# Mutations in a minibinder against a Pseudomonadota Rieske domain-containing protein

The target was a Rieske domain-containing protein from Pseudomonadota.

Target sequence: MLHKVGHMSDIPEDDALTVDIDGRPIGVFKAAGKVFAVKNICPHKRAPLARGTVQGTMLPTSCAGQYQYGMENQVLKCPWHGWEFDLETGKCLFGVSNSRIKTYEVSIRDDEIYVDV

Starting binder sequence: GKKPKKLNVEAPFDSEEEAEEMEAEAKAEKKKVKGAKSEAELDAKIAAAIVGLHRKKGIKRARLFFFDEDDEPFRSVDGPLDEIEKIVKEFQ

All structures and binding outcomes described here were predicted by computation, and none was tested experimentally.

## Round 1: F67L

The binder with F67L was predicted to bind less avidly than the starting sequence, which remained the working design. Phe67, on the binder's second strand, had rested against target Pro60, Thr61 and Ser62. The variant could not be placed reliably, suggesting that the smaller, nonaromatic leucine covered this loop poorly.

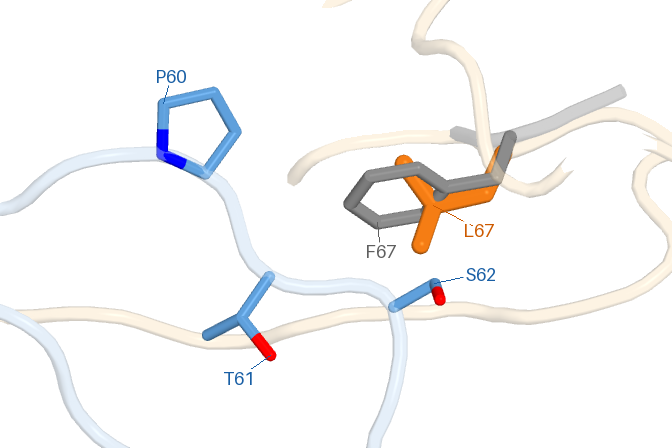
F67L laid onto the earlier pose, with the old side chain gray, the new one orange, and target Pro60, Thr61 and Ser62 blue. The close-ups each come from a single predicted structure, whose polar contacts are dashed; the text follows the consensus of the predictions, so the two can differ.

## Round 2: S15G/D71E

In predicted binding, the S15G/D71E variant underperformed the working design. Of these binder loop residues, Ser15 had grazed target Tyr69, while Asp71 had lain against target Ser62. No dependable complex emerged, and either glycine's flexibility or glutamate's extra length could have been responsible.

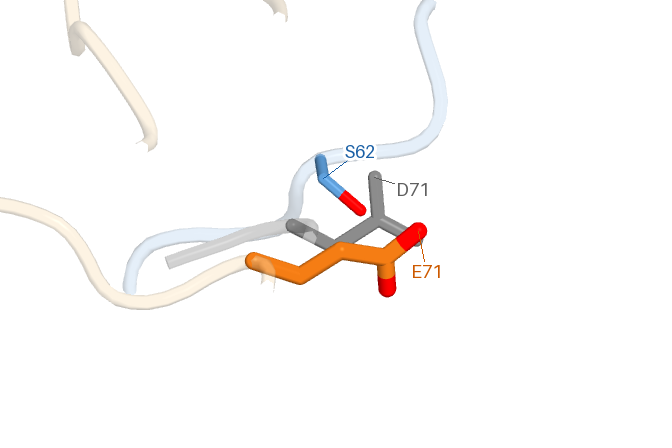
D71E beside target Ser62.

## Round 3: M22W/F67L

With M22W/F67L, modelled binding deteriorated sharply relative to the working design. Met22, on the binder's first helix, had contacted target Tyr67, and binder Phe67 had covered target Pro60 to Ser62. The variant's placement was uncertain. Since F67L alone was less damaging, the bulky tryptophan probably added a penalty.

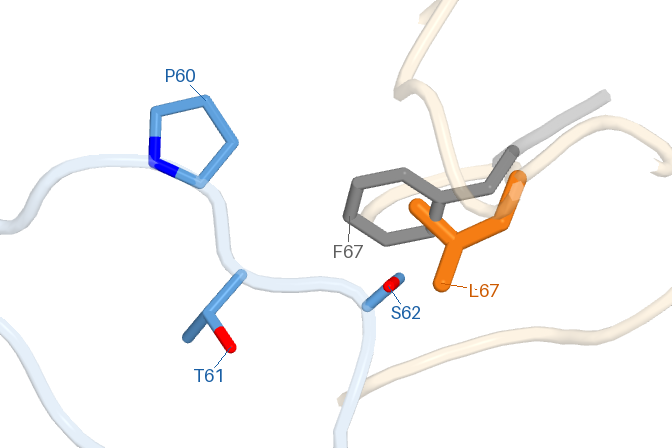
F67L overlaid on the earlier pose near target Pro60, Thr61 and Ser62.

## Round 4: N8I/I46A

Binding after N8I/I46A was predicted to be weaker. Asn8, on the binder's first strand, had hydrogen-bonded to the backbone of target Thr61, and both it and Ile46, on the second helix, had touched target Ala64. Isoleucine's side chain cannot form that bond and alanine offers less surface, but the variant lacked a reliable pose and the two effects were not separated.

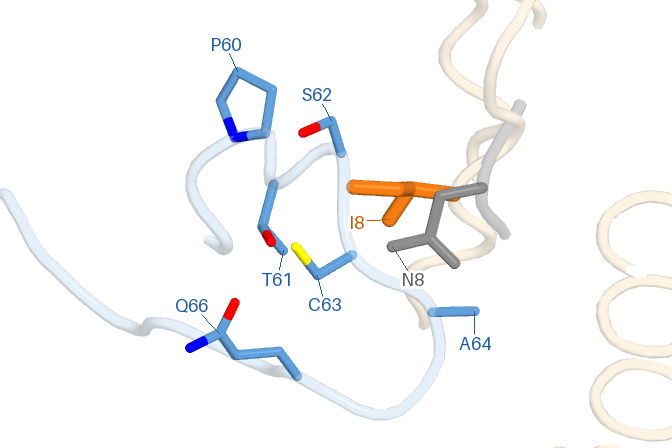
N8I laid onto the earlier pose, with target Pro60 to Ala64 and Gln66.

## Round 5: E23T

The binder bearing E23T was predicted to perform like the working design, and the mutation was not kept. On the binder's first helix, Glu23 had leaned on target Gln66 and Tyr67. Thr23 retained the Gln66 contact and hydrogen-bonded to the Tyr67 backbone, perhaps offsetting the packing that binder positions 23 and 26 lost against that tyrosine.

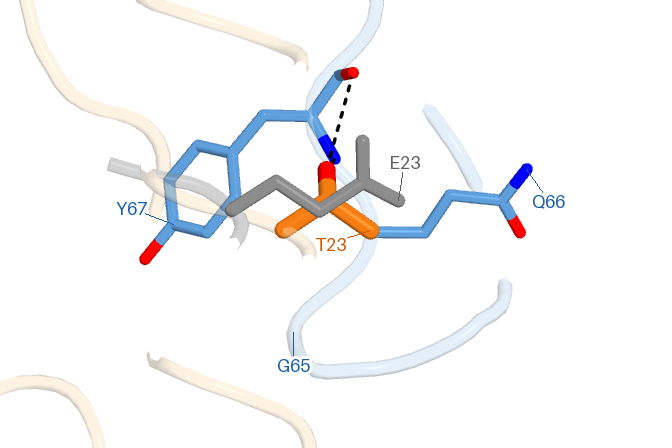
E23T with target Gly65, Gln66 and Tyr67.

## Round 6: E16I

The binder with E16I was expected to bind less avidly than the working design. Glu16, on its first helix, had lain against target Tyr69, whereas the variant found no convincing arrangement. A branched hydrophobic residue may have suited this site less than a flexible, charged one.

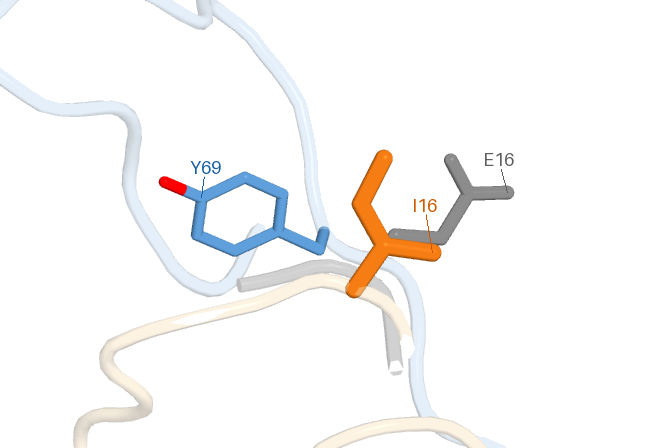
E16I superimposed on the earlier pose beside target Tyr69.

## Round 7: E16K

The E16K variant outperformed the working design in predicted binding and replaced it. Binder Lys16 still rested on target Tyr69. Nearby, binder Asp14 gained a salt bridge to target Lys77, although binder Ser76 lost its hydrogen bond to the backbone of target Phe94. Lysine's long chain and positive charge can both suit an aromatic ring, and may have helped settle the adjacent binder loop.

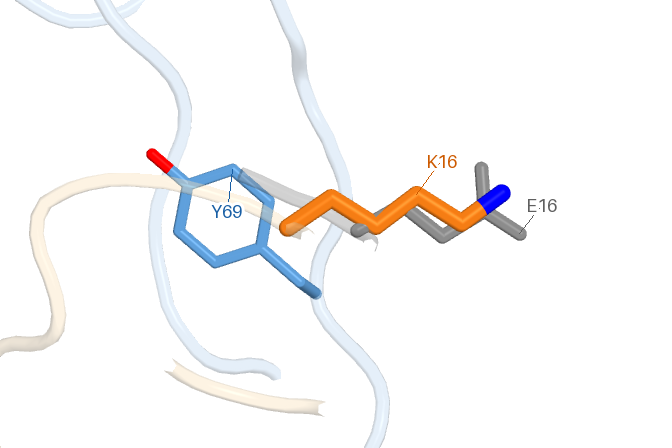
E16K beside target Tyr69.

## Round 8: F13K

With F13K, computed binding deteriorated greatly. Phe13, in a binder loop, had nestled against target Met58 and Tyr67, and the variant could not be positioned with confidence. Replacing its ring with a charged chain probably removed an important hydrophobic anchor.

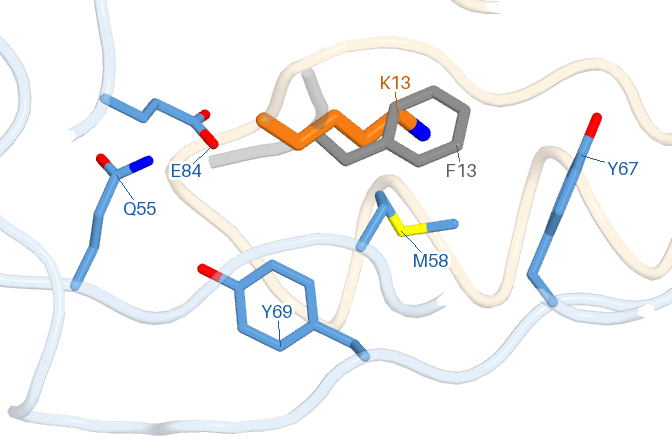
F13K laid onto the earlier pose among target Gln55, Met58, Tyr67, Tyr69 and Glu84.

## Round 9: F65W

The binder bearing F65W was predicted to outperform the working design and was carried forward. Both rings at this second-strand position met target Pro60, and binder Asp78 gained a hydrogen bond to the backbone of target Gly95. Proline stacks well on aromatic faces, so the broader indole plausibly offered it a better seat.

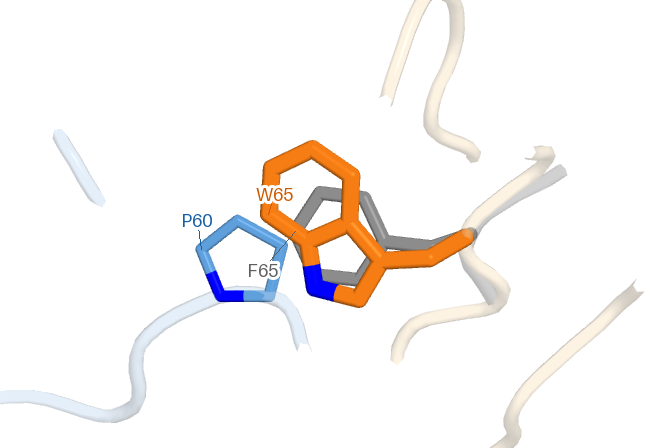
F65W against target Pro60.

## Round 10: D78Q

Predicted binding after D78Q was stronger, and the mutation was retained. On the binder's third strand, Gln78 kept aspartate's contact with target Phe94 but, in this model, lacked its bond to target Gly95. Binder Asn8 gained packing against target Thr61 and Ser62, while binder Glu10 lost it against target Met58 and Tyr67. These mixed changes left the gain unexplained, though a neutral amide may be easier to bury beside phenylalanine.

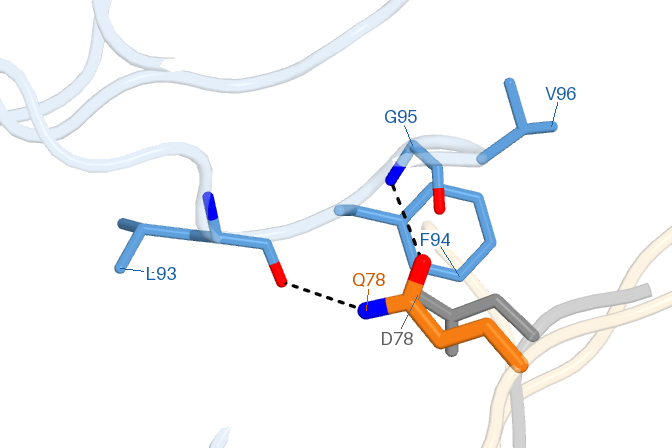
D78Q with target Leu93, Phe94, Gly95 and Val96.

## Round 11: P73D

The binder with P73D was expected to bind about as avidly as the working design, which stayed unchanged. Binder loop residue Pro73 had touched target Pro60, whereas Asp73 had no lasting partner. Binder Lys6 left target Ser62, and binder Asn8 traded contacts with target Thr61 for others with Ala64, Gly65 and Gln66. The proline contact therefore appeared dispensable.

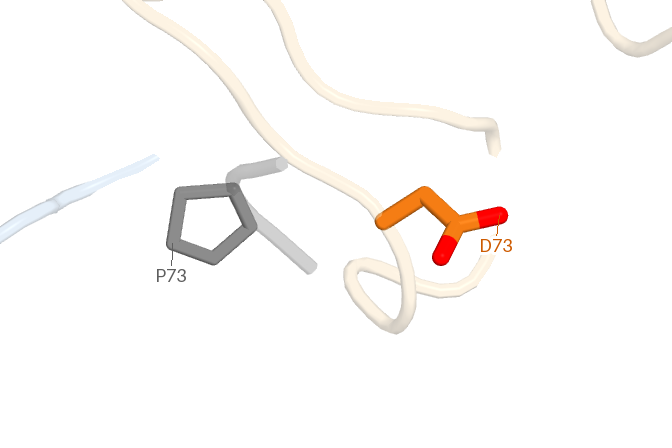
P73D, with the old binder laid onto the new pose and no target residue near enough to draw.

## Round 12: K16T/Q78Y

The K16T/Q78Y variant's modelled binding fell far below that of the working design. Binder Lys16 and Gln78 had contacted target Tyr69 and Phe94, respectively, and no trustworthy pose survived their replacement. Threonine may have been too short or tyrosine too bulky, but neither was tested alone.

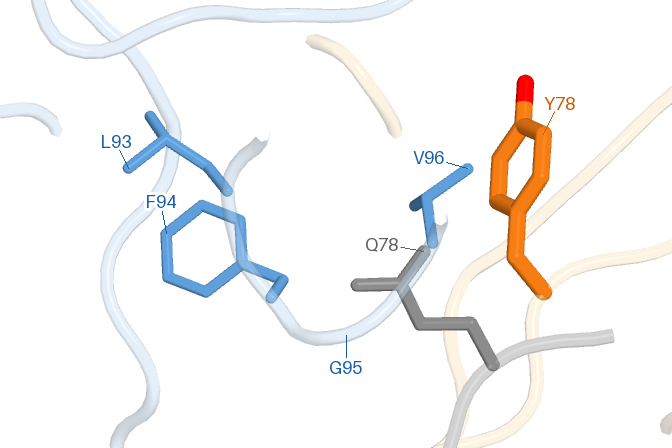
Q78Y with target Leu93, Phe94, Gly95 and Val96.

## Round 13: D14G

With D14G, predicted binding deteriorated severely. Binder loop residue Asp14 had hydrogen-bonded to target Gln55 and paired with target Lys77. Glycine kept only the backbone bond to target Tyr69. Binder Lys6 and Asn8 shifted just as they had harmlessly with P73D, so the penalty probably came from losing the carboxylate, despite its nearness to acidic target Glu84, or from loosening the loop.

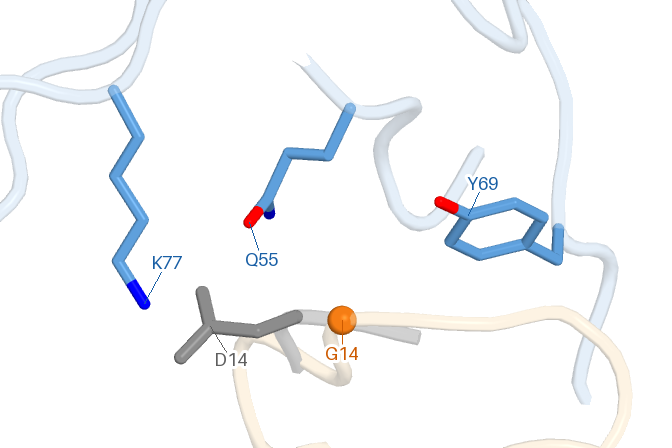
D14G with target Gln55, Tyr69 and Lys77.

## Round 14: H54Y/F67W

Binding after H54Y/F67W was computed to be stronger, and both mutations entered the working design. On the binder's second helix, Tyr54 hydrogen-bonded to target Tyr67, which histidine had merely rested against. Binder Trp67 covered target Pro60 to Ser62 as phenylalanine had, with a larger ring. Binder Asn8 shifted its packing to target Ala64 and bonded to the Gly65 and Gln66 backbone, while binder Ala19 left target Met58. Neither mutation could be credited separately.

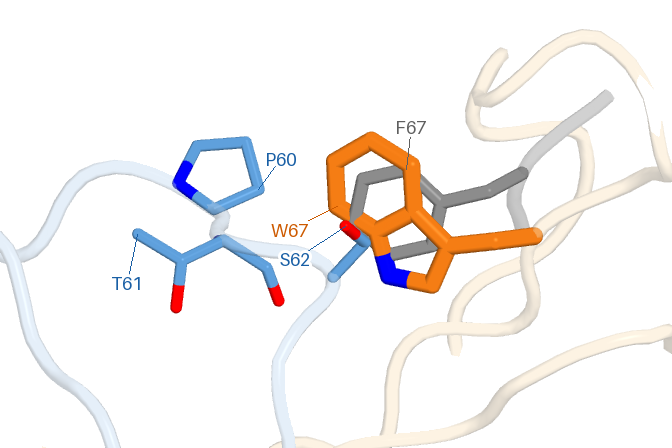
F67W against target Pro60, Thr61 and Ser62.

## Round 15: W65F

The binder bearing W65F was predicted to underperform the working design by a wide margin. Binder Phe65 still met target Pro60, but binder Pro12 and Asp14 lost packing against target Phe94 and Gln55, respectively. A salt bridge gained between binder Arg63 and target Glu84 did not compensate. Together with round 9, this suggested that ring size mattered here.

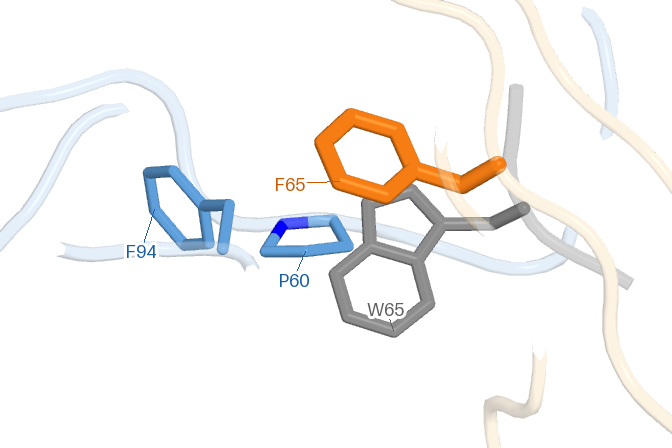
W65F with target Pro60 and Phe94.

## Round 16: A62K

The binder with A62K was expected to bind far less avidly than the working design. Ala62, on its second strand, had only brushed target Phe94, and lysine made no persistent target contact. Binder Asn8 exchanged its bonds to the backbone of target Gly65 and Gln66 for one to Ala64, and binder Ala19 replaced Glu10 against target Met58. The long, charged chain may have disturbed the fit indirectly, but the contacts did not explain so large a loss.

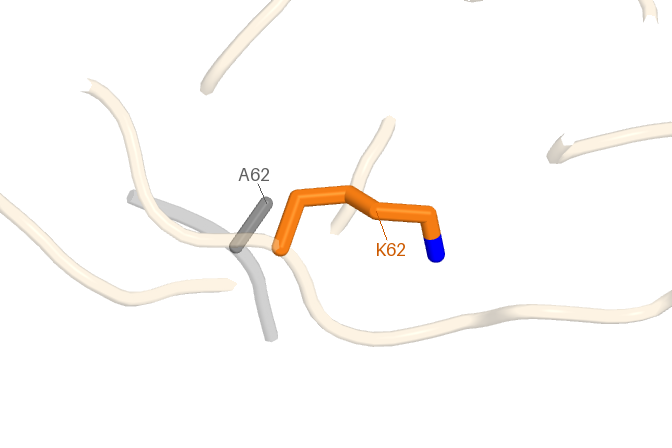
A62K, with no target residue close enough to be drawn.

## Round 17: V9L/K27R

The V9L/K27R variant underperformed the working design in computed binding. On the binder's first strand, Leu9 skimmed target Tyr67 as valine had. On its first helix, Arg27 grazed target Gly65, where lysine had also reached Gln66. Binder Arg63 lost a hydrogen bond to the backbone of target Met58, hinting at an indirect effect of one or both larger residues.

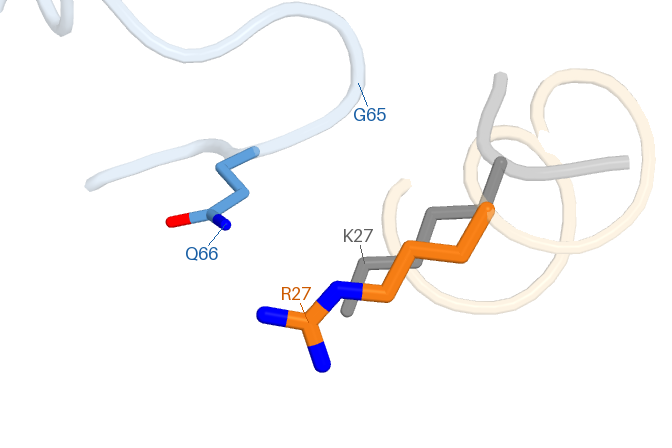
K27R near target Gly65 and Gln66.

## Round 18: K16E

With K16E, predicted binding deteriorated steeply relative to the working design. Binder Lys16 had lain along target Tyr69, and restoring glutamate left no credible pose. Because glutamate had also touched that tyrosine in the starting design, the preference for lysine probably involved charge as well as packing.

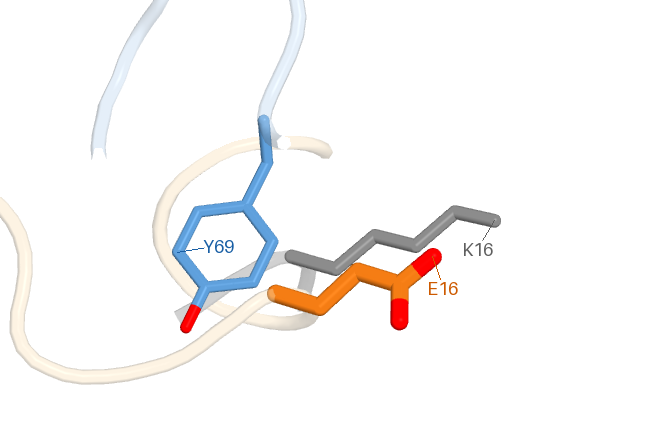
K16E beside target Tyr69.

## The resulting design and the target's preferences

The best design overall was that of round 14, which carried E16K/H54Y/F65W/F67W/D78Q and was predicted to bind far better than the start, with a confidently modelled interface.

Final binder sequence: GKKPKKLNVEAPFDSKEEAEEMEAEAKAEKKKVKGAKSEAELDAKIAAAIVGLYRKKGIKRARLWFWDEDDEPFRSVQGPLDEIEKIVKEFQ

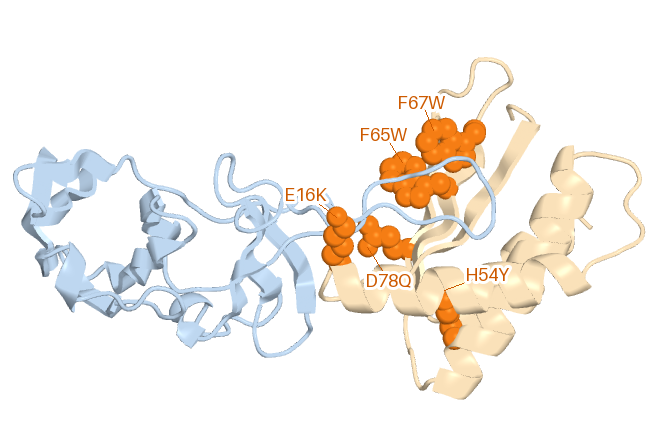
The final complex, with the target pale blue, the binder pale orange and side chains that differ from the start as orange spheres.

The predictions favored a binder that covered the target's loop from Met58 to Tyr69 with aromatic rings. Tryptophan was preferred at binder position 65, against target Pro60, and phenylalanine served at 13, against target Met58 and Tyr67. Binder Trp67, over target Pro60 to Ser62, and Tyr54, bonded to target Tyr67, were favored as a pair.

Around these rings, the models favored polar binder residues: aspartate at 14 for target Gln55 and Lys77, lysine at 16 along target Tyr69, and neutral glutamine at 78 beside target Phe94 and Gly95. Binder Asn8 supplied hydrogen bonds to the target loop's backbone, although its contribution was never isolated.

Binder positions 23 and 73 tolerated the substitutions tried. The predictions disfavored smaller side chains at 65 and 67, lysine at 13 or 62, glycine at 14, and glutamate or isoleucine at 16. They also argued for caution in enlarging binder residues that scarcely reached the target.